# Design review: a minibinder against a cyanobacterial S1 motif protein

The target is an S1 motif domain-containing protein from Cyanophyceae.

Target sequence: MMHPDEVNKRFPRGKKVCGIVCQHRHFGLFVEIPGTDILGLVDTTGYKSTDSYPEIGSEIEVTILQFRDSENPLKRHFRLGVNSAIFSTDI

Starting binder sequence: SAAEREARYVEGARFFRGQRNGFRRALAERKRSAPDSERLEQDFLIFLDLMNDFVAKARANGVPPEVMEAVFSQ

The two are predicted to dock like this:
Amino acid sequence: MMHPDEVNKRFPRGKKVCGIVCQHRHFGLFVEIPGTDILGLVDTTGYKSTDSYPEIGSEIEVTILQFRDSENPLKRHFRLGVNSAIFSTDI
Amino acid sequence: SAAEREARYVEGARFFRGQRNGFRRALAERKRSAPDSERLEQDFLIFLDLMNDFVAKARANGVPPEVMEAVFSQ
Repeated sequence: MMHPDEVNKRFPRGKKVCGIVCQHRHFGLFVEIPGTDILGLVDTTGYKSTDSYPEIGSEIEVTILQFRDSENPLKRHFRLGVNSAIFSTDI
Repeated sequence: SAAEREARYVEGARFFRGQRNGFRRALAERKRSAPDSERLEQDFLIFLDLMNDFVAKARANGVPPEVMEAVFSQ
């Protein structure tokens, strides 16, 4: 499990990285961050459905908003920001 | 208004309650039929972190705790 100091050094607030969409939930888009075992979450509670979400397996650019640390590794995650343009079915 | 703001938070709380209850059902079923449930548990724990942020935001915006408790007791 990566030390919090190393996480904050490699993934500071505001850094843009590429992530891989791995799960669709009605409250959020889960994103894998390459080079880590730490999941990212994009808060999607403002969306009506998951129909506009980028496909599972797709690569998207994300911005680190916050690292939510915990002694339980299953709770560790990044809060991520994205450009709203990644959500689209109304072209 | 304060009343309109409270109504929005109640609606949000109902959404989180539905997701929580869905996770609870899925986790109970997964333990019975497919014990490899770590991914589902991980999603649920991260969901709870988001839900707790929502509850804290509701409190910070003047929603009485008993209003949130009434929604989440179901």

All structures here are predictions, and every binding outcome is inferred from them rather than measured.

## 1. E41D, D43E, K57A and E69R

With E41D, D43E, K57A and E69R, predicted affinity increases over the starting design. In binder helix 2, Glu43 keeps the salt bridge that aspartate makes with target Arg25, and its longer side chain also reaches target Gln23. Binder Arg39 gains a salt bridge to target Glu32, while the shortened Asp41 largely withdraws from target Leu74.

Binder positions 57 and 69 make no steady contact. Glu43 is a plausible source of the gain, but its effect is not isolated. All four substitutions carry forward as the current lead.

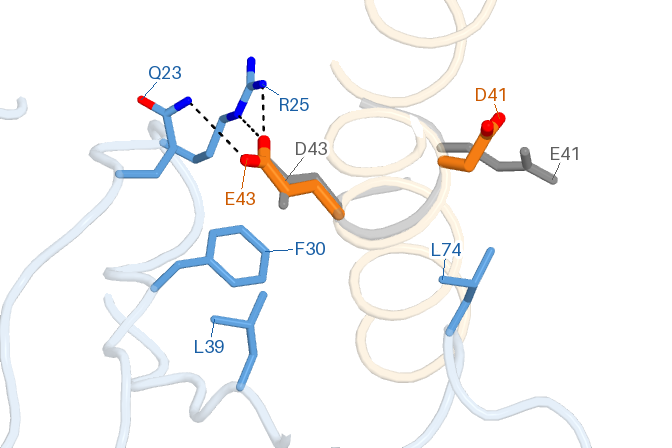
D43E and E41D near target Gln23, Arg25, Phe30 and Leu74, with old side chains in gray, new ones in orange and target residues in blue. Only one of the repeated predictions is pictured each time, with dashes for its possible hydrogen bonds; the text follows the consensus of the predictions, so the two can differ.

## 2. F16E

F16E is predicted to weaken binding. In binder helix 1, Phe16 rests against target Thr45, which glutamate only grazes. A flexible, charged side chain probably covers the threonine less well than a ring does. The current lead keeps Phe16.

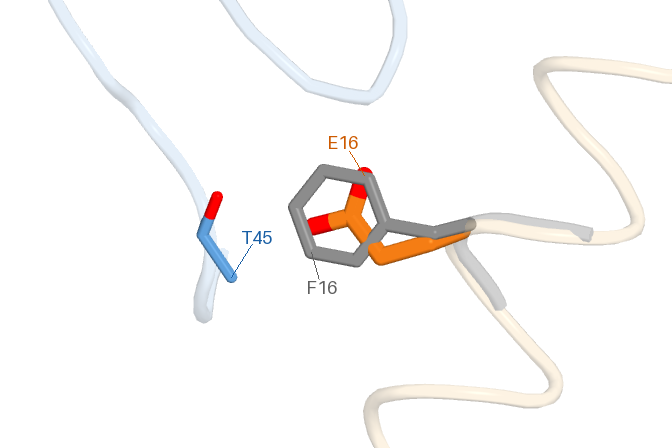
F16E beside target Thr45.

## 3. Y9F

Y9F leaves predicted binding essentially unchanged. Neither ring at this helix 1 position makes steady contact with the target, so the hydroxyl appears dispensable. The substitution is not retained.

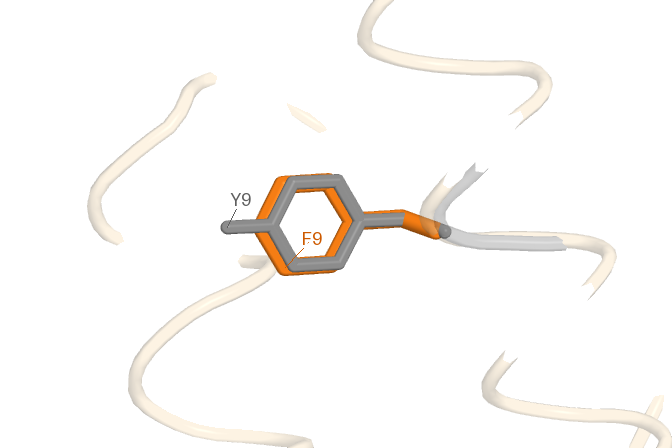
Y9F, with no target residue close enough to draw.

## 4. D49E

D49E is predicted to be tolerated, without a gain. Asp49, in binder helix 2, forms salt bridges with target Arg68 and Arg79 and a hydrogen bond with target His77. Glutamate keeps the Arg68 bridge and still lies against His77, which may be enough to make the other losses unimportant. Asp49 stays.

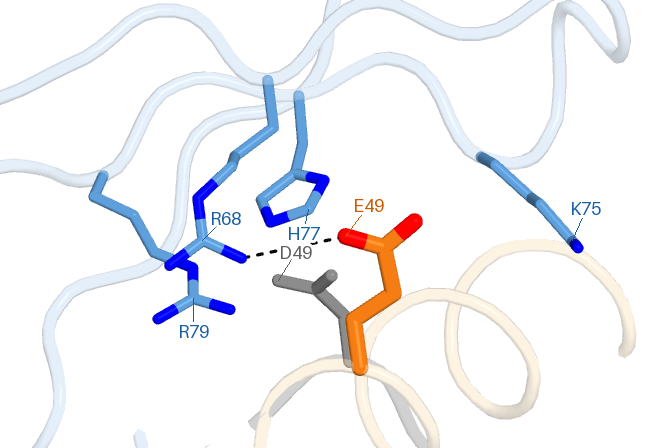
D49E among target Arg68, Lys75, His77 and Arg79.

## 5. Q19L, L45R, F47Y and D53Y

Combining Q19L, L45R, F47Y and D53Y gives a far poorer predicted binder, which is set aside. It cannot be placed reliably on the target, so only the old contacts offer clues.

Binder Gln19 and Phe47 touch target Phe27, binder Leu45 meets target Leu74 and Lys75, and binder Asp53 pairs with target Arg68 and Arg79. Adding arginine near a lysine and removing an acid could both be unfavorable on this basic surface.

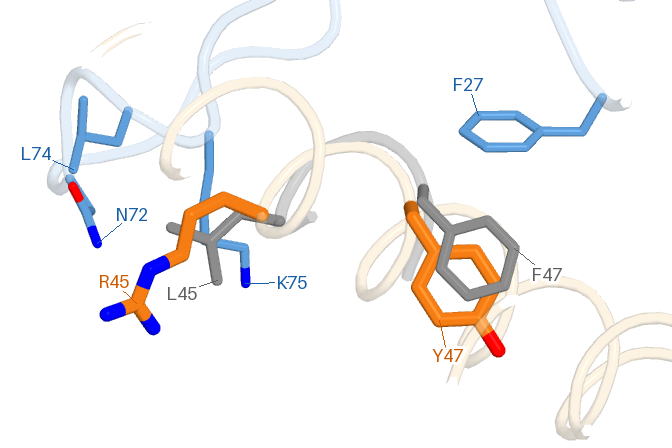
L45R and F47Y with target Phe27, Asn72, Leu74 and Lys75.

## 6. S37V

S37V is predicted to strengthen binding, and this design becomes the current lead. Neither serine nor valine at this helix 2 position touches the target steadily, so the contacts do not explain the gain. An effect on the binder's own packing is possible.

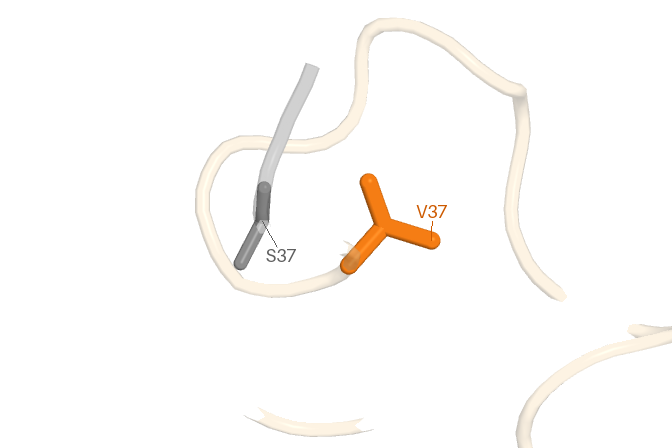
S37V, with no target residue within drawing range.

## 7. F15L, F23Y, E43F and D49W

With F15L, F23Y, E43F and D49W, predicted affinity decreases sharply. Binder Leu15 and Tyr23 lose the contacts their predecessors make with target Phe27, although the tyrosine hydrogen-bonds to target Gln23 and Arg25.

Binder Phe43 and Trp49 find surfaces to lie against, but give up the salt bridges from these positions to target Arg25, Arg68 and Arg79. The added aromatic bulk apparently cannot offset the combined losses, and the current lead stands.

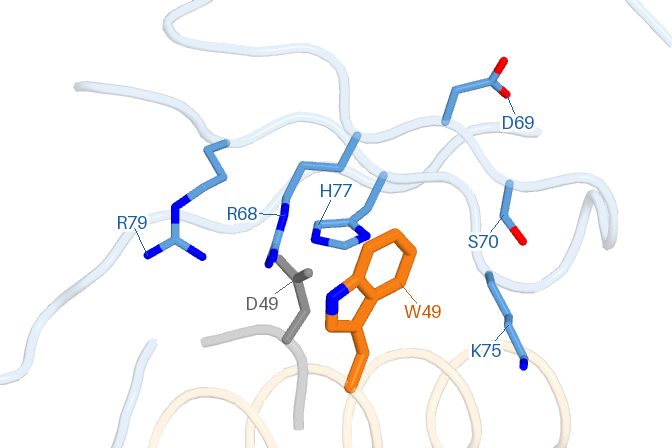
D49W near target Arg68, Lys75, His77 and Arg79.

## 8. V55I

After V55I, predicted binding is about the same. This helix 2 position has no lasting target contact with either side chain, so the extra carbon probably adds nothing to the interface. Val55 remains in the binder.

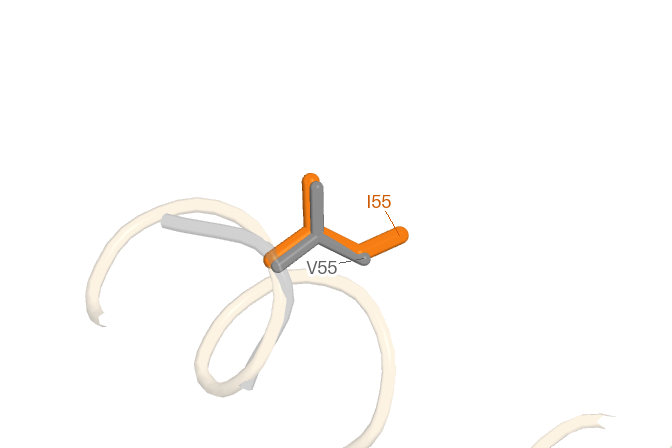
V55I, with no target residue near enough to show.

## 9. F15L

F15L alone is predicted to be severely damaging. Binder Phe15 sits against target His26 and Phe27, and leucine holds neither contact. Since leucine is also hydrophobic, the size and flat face of the ring seem to matter. This substitution could account for much of the decline in design 7, and the current lead keeps Phe15.

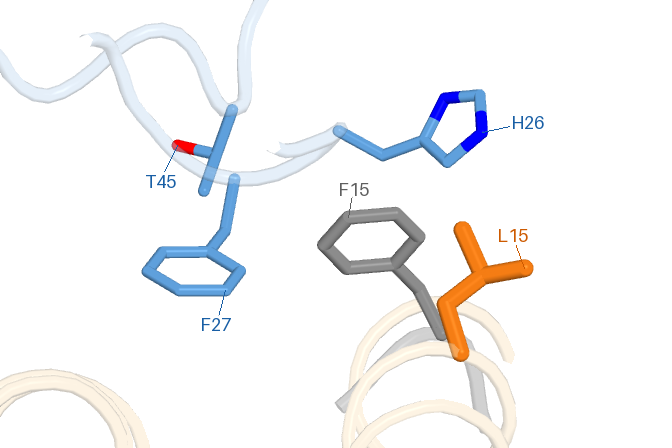
F15L beside target His26, Phe27 and Thr45.

## 10. R14E, V37S, M51I and V71I

Together, R14E, V37S, M51I and V71I greatly reduce predicted binding. None of these positions contacts the target steadily, before or after. Elsewhere, binder Phe23 loses target Arg25 and binder Gln19 gains target His26, suggesting a shift of helix 1.

V37S reverses the favorable substitution of design 6 and may contribute, but the contacts do not identify a cause. None of the four is kept.

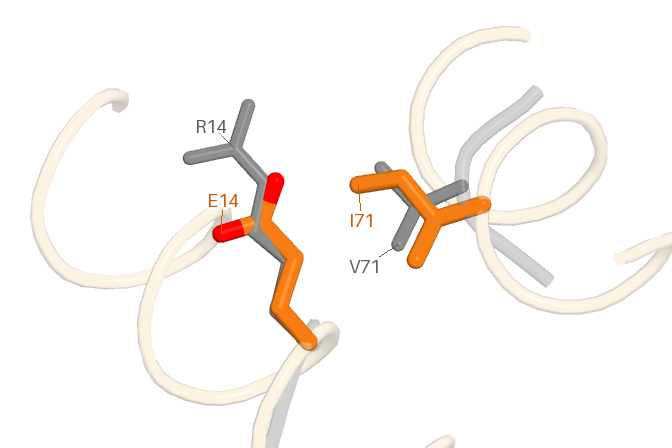
R14E and V71I, with no target residue close enough to appear.

## 11. Q19G

Q19G makes a much poorer predicted binder. Gln19, in binder helix 1, leans on target Phe27, whereas glycine only brushes target His26. Binder Phe16 and Gln42 also lose their respective contacts with target Thr45 and Leu39. Glycine may both leave a gap and loosen the helix, so Gln19 is retained.

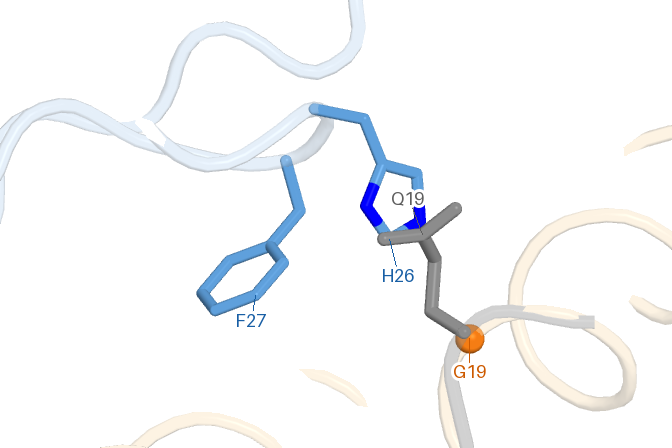
Q19G next to target His26 and Phe27.

## 12. F16N

Predicted affinity decreases steeply with F16N. Asparagine does not maintain the ring's contact with target Thr45, and binder Leu50 separates from target Phe27. Taken with design 2, this suggests that smaller polar side chains are poor replacements for the ring at binder position 16. The current lead is unchanged.

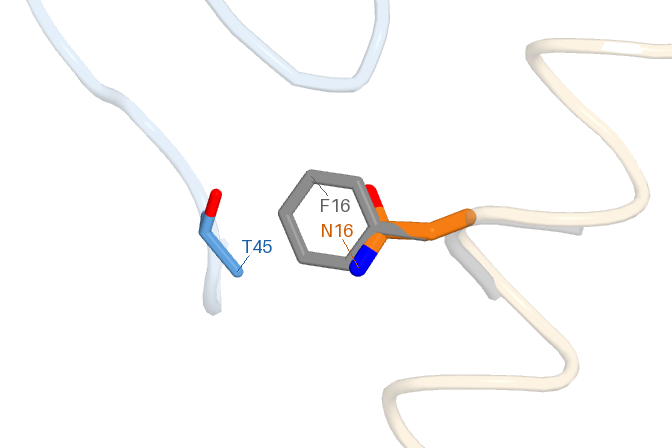
F16N near target Thr45.

## 13. Q19N, L27I, S33A and P35E

The combination of Q19N, L27I, S33A and P35E is predicted to be tolerated, but brings no gain and is not adopted. Binder Asn19 still reaches target Phe27, suggesting that a shorter amide can serve where glycine cannot. Binder position 27 and loop positions 33 and 35 make no steady contact.

Binder Phe16 loses target Thr45 here without an overall penalty, so that contact alone probably does not explain designs 2 and 12.

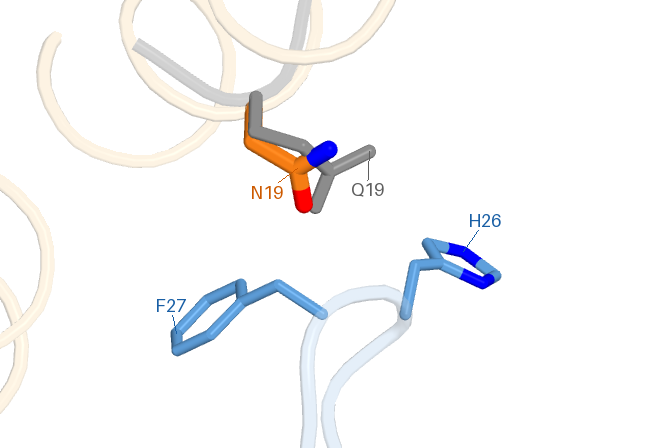
Q19N beside target His26 and Phe27.

## 14. E43Q, I46F, F47L and D53E

E43Q, I46F, F47L and D53E are together predicted to weaken binding greatly. Binder Gln43 trades the salt bridge with target Arg25 for a hydrogen bond. The bulkier Phe46 loses target Leu41 and meets target Lys75, while binder Asp49 no longer nestles against target His77.

Binder Leu47 and Glu53 keep the existing partners. Lost charge or a poorer fit at position 46 could be responsible, though neither is isolated. The design is dropped.

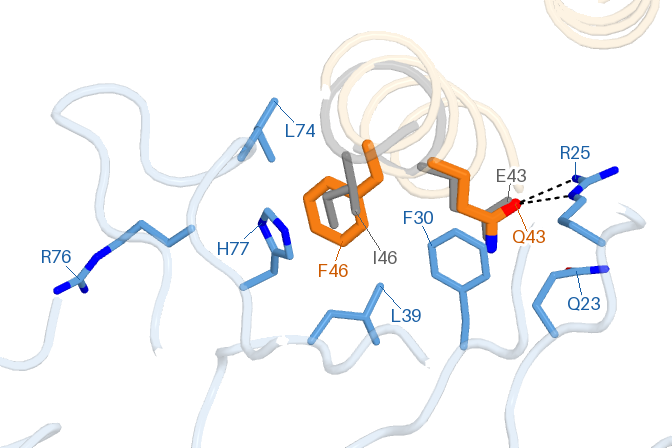
I46F and E43Q with target Gln23, Arg25, Phe30, Leu39 and His77.

## 15. I46M

With I46M, predicted binding is effectively unchanged. Ile46, in binder helix 2, occupies a largely hydrophobic patch of target Phe30, Leu39, Leu41 and His77. Methionine retains all but Leu41, and binder Glu43 gains a hydrogen bond to target Gln23. A flexible nonpolar side chain seems to fit about as well, and Ile46 stays.

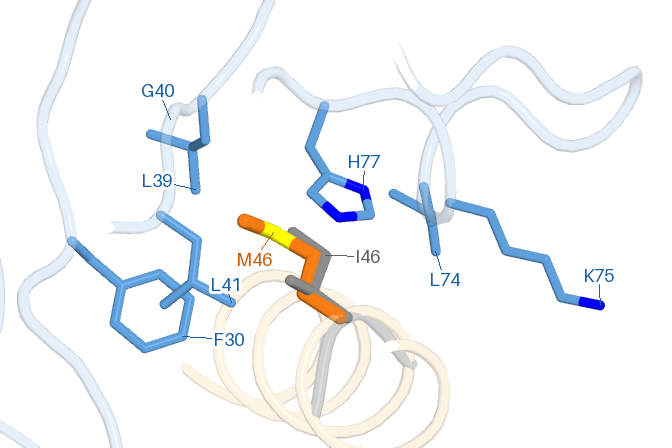
I46M among target Phe30, Leu39, Leu41 and His77.

## 16. F15Y, E38V, E43N and D49E

The design carrying F15Y, E38V, E43N and D49E is a far poorer predicted binder. Binder Tyr15 leaves target His26 and Phe27 for Thr45, and binder Val38 scarcely reaches target Leu74. Binder Asn43 hydrogen-bonds to target Gln23 and Arg25 but cannot form a salt bridge, while Glu49 again loses target Arg79.

Since D49E is tolerated alone, the displaced ring and the lost charge at position 43 are likelier causes. Nothing carries forward.

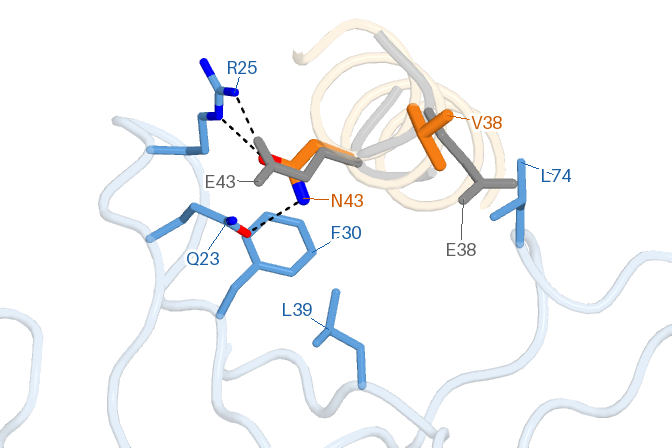
E43N and E38V near target Gln23, Arg25, Phe30 and Leu74.

## 17. D41N

D41N has no appreciable effect on predicted affinity. At this binder position, aspartate and asparagine alike only skim target Leu74, so the charge appears unimportant. The current lead keeps Asp41.

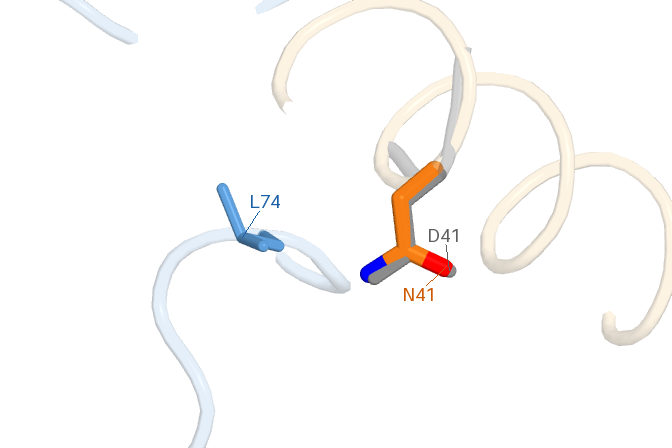
D41N beside target Leu74.

## 18. F16Y, F23L, Q42D and E43Q

With F16Y, F23L, Q42D and E43Q, predicted binding is reduced. Binder Tyr16 preserves the contact with target Thr45, but the smaller Leu23 and Asp42 lose target Arg25 and Leu39, respectively. Binder Gln43 again replaces its salt bridge with a hydrogen bond.

Binder Arg39 also exchanges its bridge to target Glu32 for a hydrogen bond to the backbone of target Asp37. The decline may reflect several small losses, and the design is not adopted.

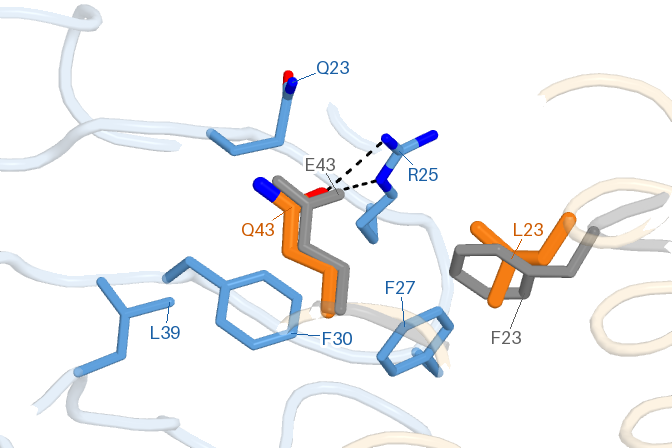
E43Q and F23L with target Gln23, Arg25, Phe27 and Phe30.

## The final design and what the predictions favor

Design 6 is the best overall. It carries S37V, E41D, D43E, K57A and E69R, and its predicted binding is greatly improved over the start.

Final binder sequence: SAAEREARYVEGARFFRGQRNGFRRALAERKRSAPDVERLDQEFLIFLDLMNDFVAAARANGVPPEVMRAVFSQ

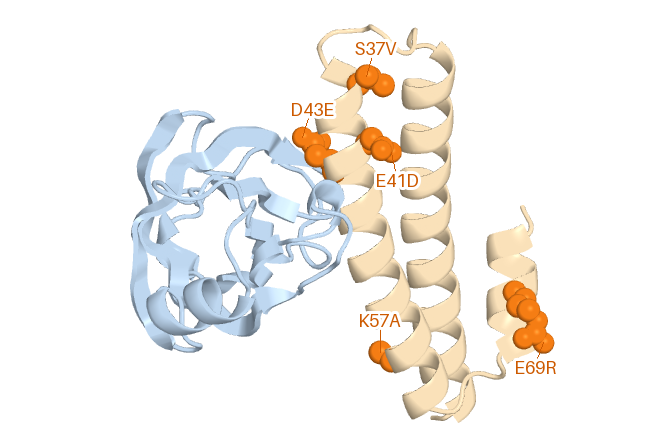
The final complex, with the target in pale blue, the binder in pale orange and side chains that differ from the start as orange spheres.

On binder helix 1, the predictions favor close cover of target His26 and Phe27. Phe15 is the clearest requirement, supported by an amide side chain at position 19 and by Phe23, whose role is not tested alone. At binder position 16, near target Thr45, phenylalanine is preferred to glutamate or asparagine.

On helix 2, they favor a nonpolar center flanked by acids. Isoleucine or methionine at binder position 46 suits the patch around target Phe30 and Leu39, with binder Leu45, Phe47 and Leu50 extending the contact surface. Binder Glu43 pairs with target Arg25, and binder Asp49 and Asp53 with target Arg68 and Arg79; glutamate also serves at 49. Valine is favored over serine at binder position 37, although it makes no steady contact.

The predictions argue against leucine at binder position 15, smaller polar residues at 16 and glycine at 19. On the less direct evidence of combined substitutions, they also discourage removing the acids at 43, 49 and 53 or adding aromatic bulk along the binding face of helix 2.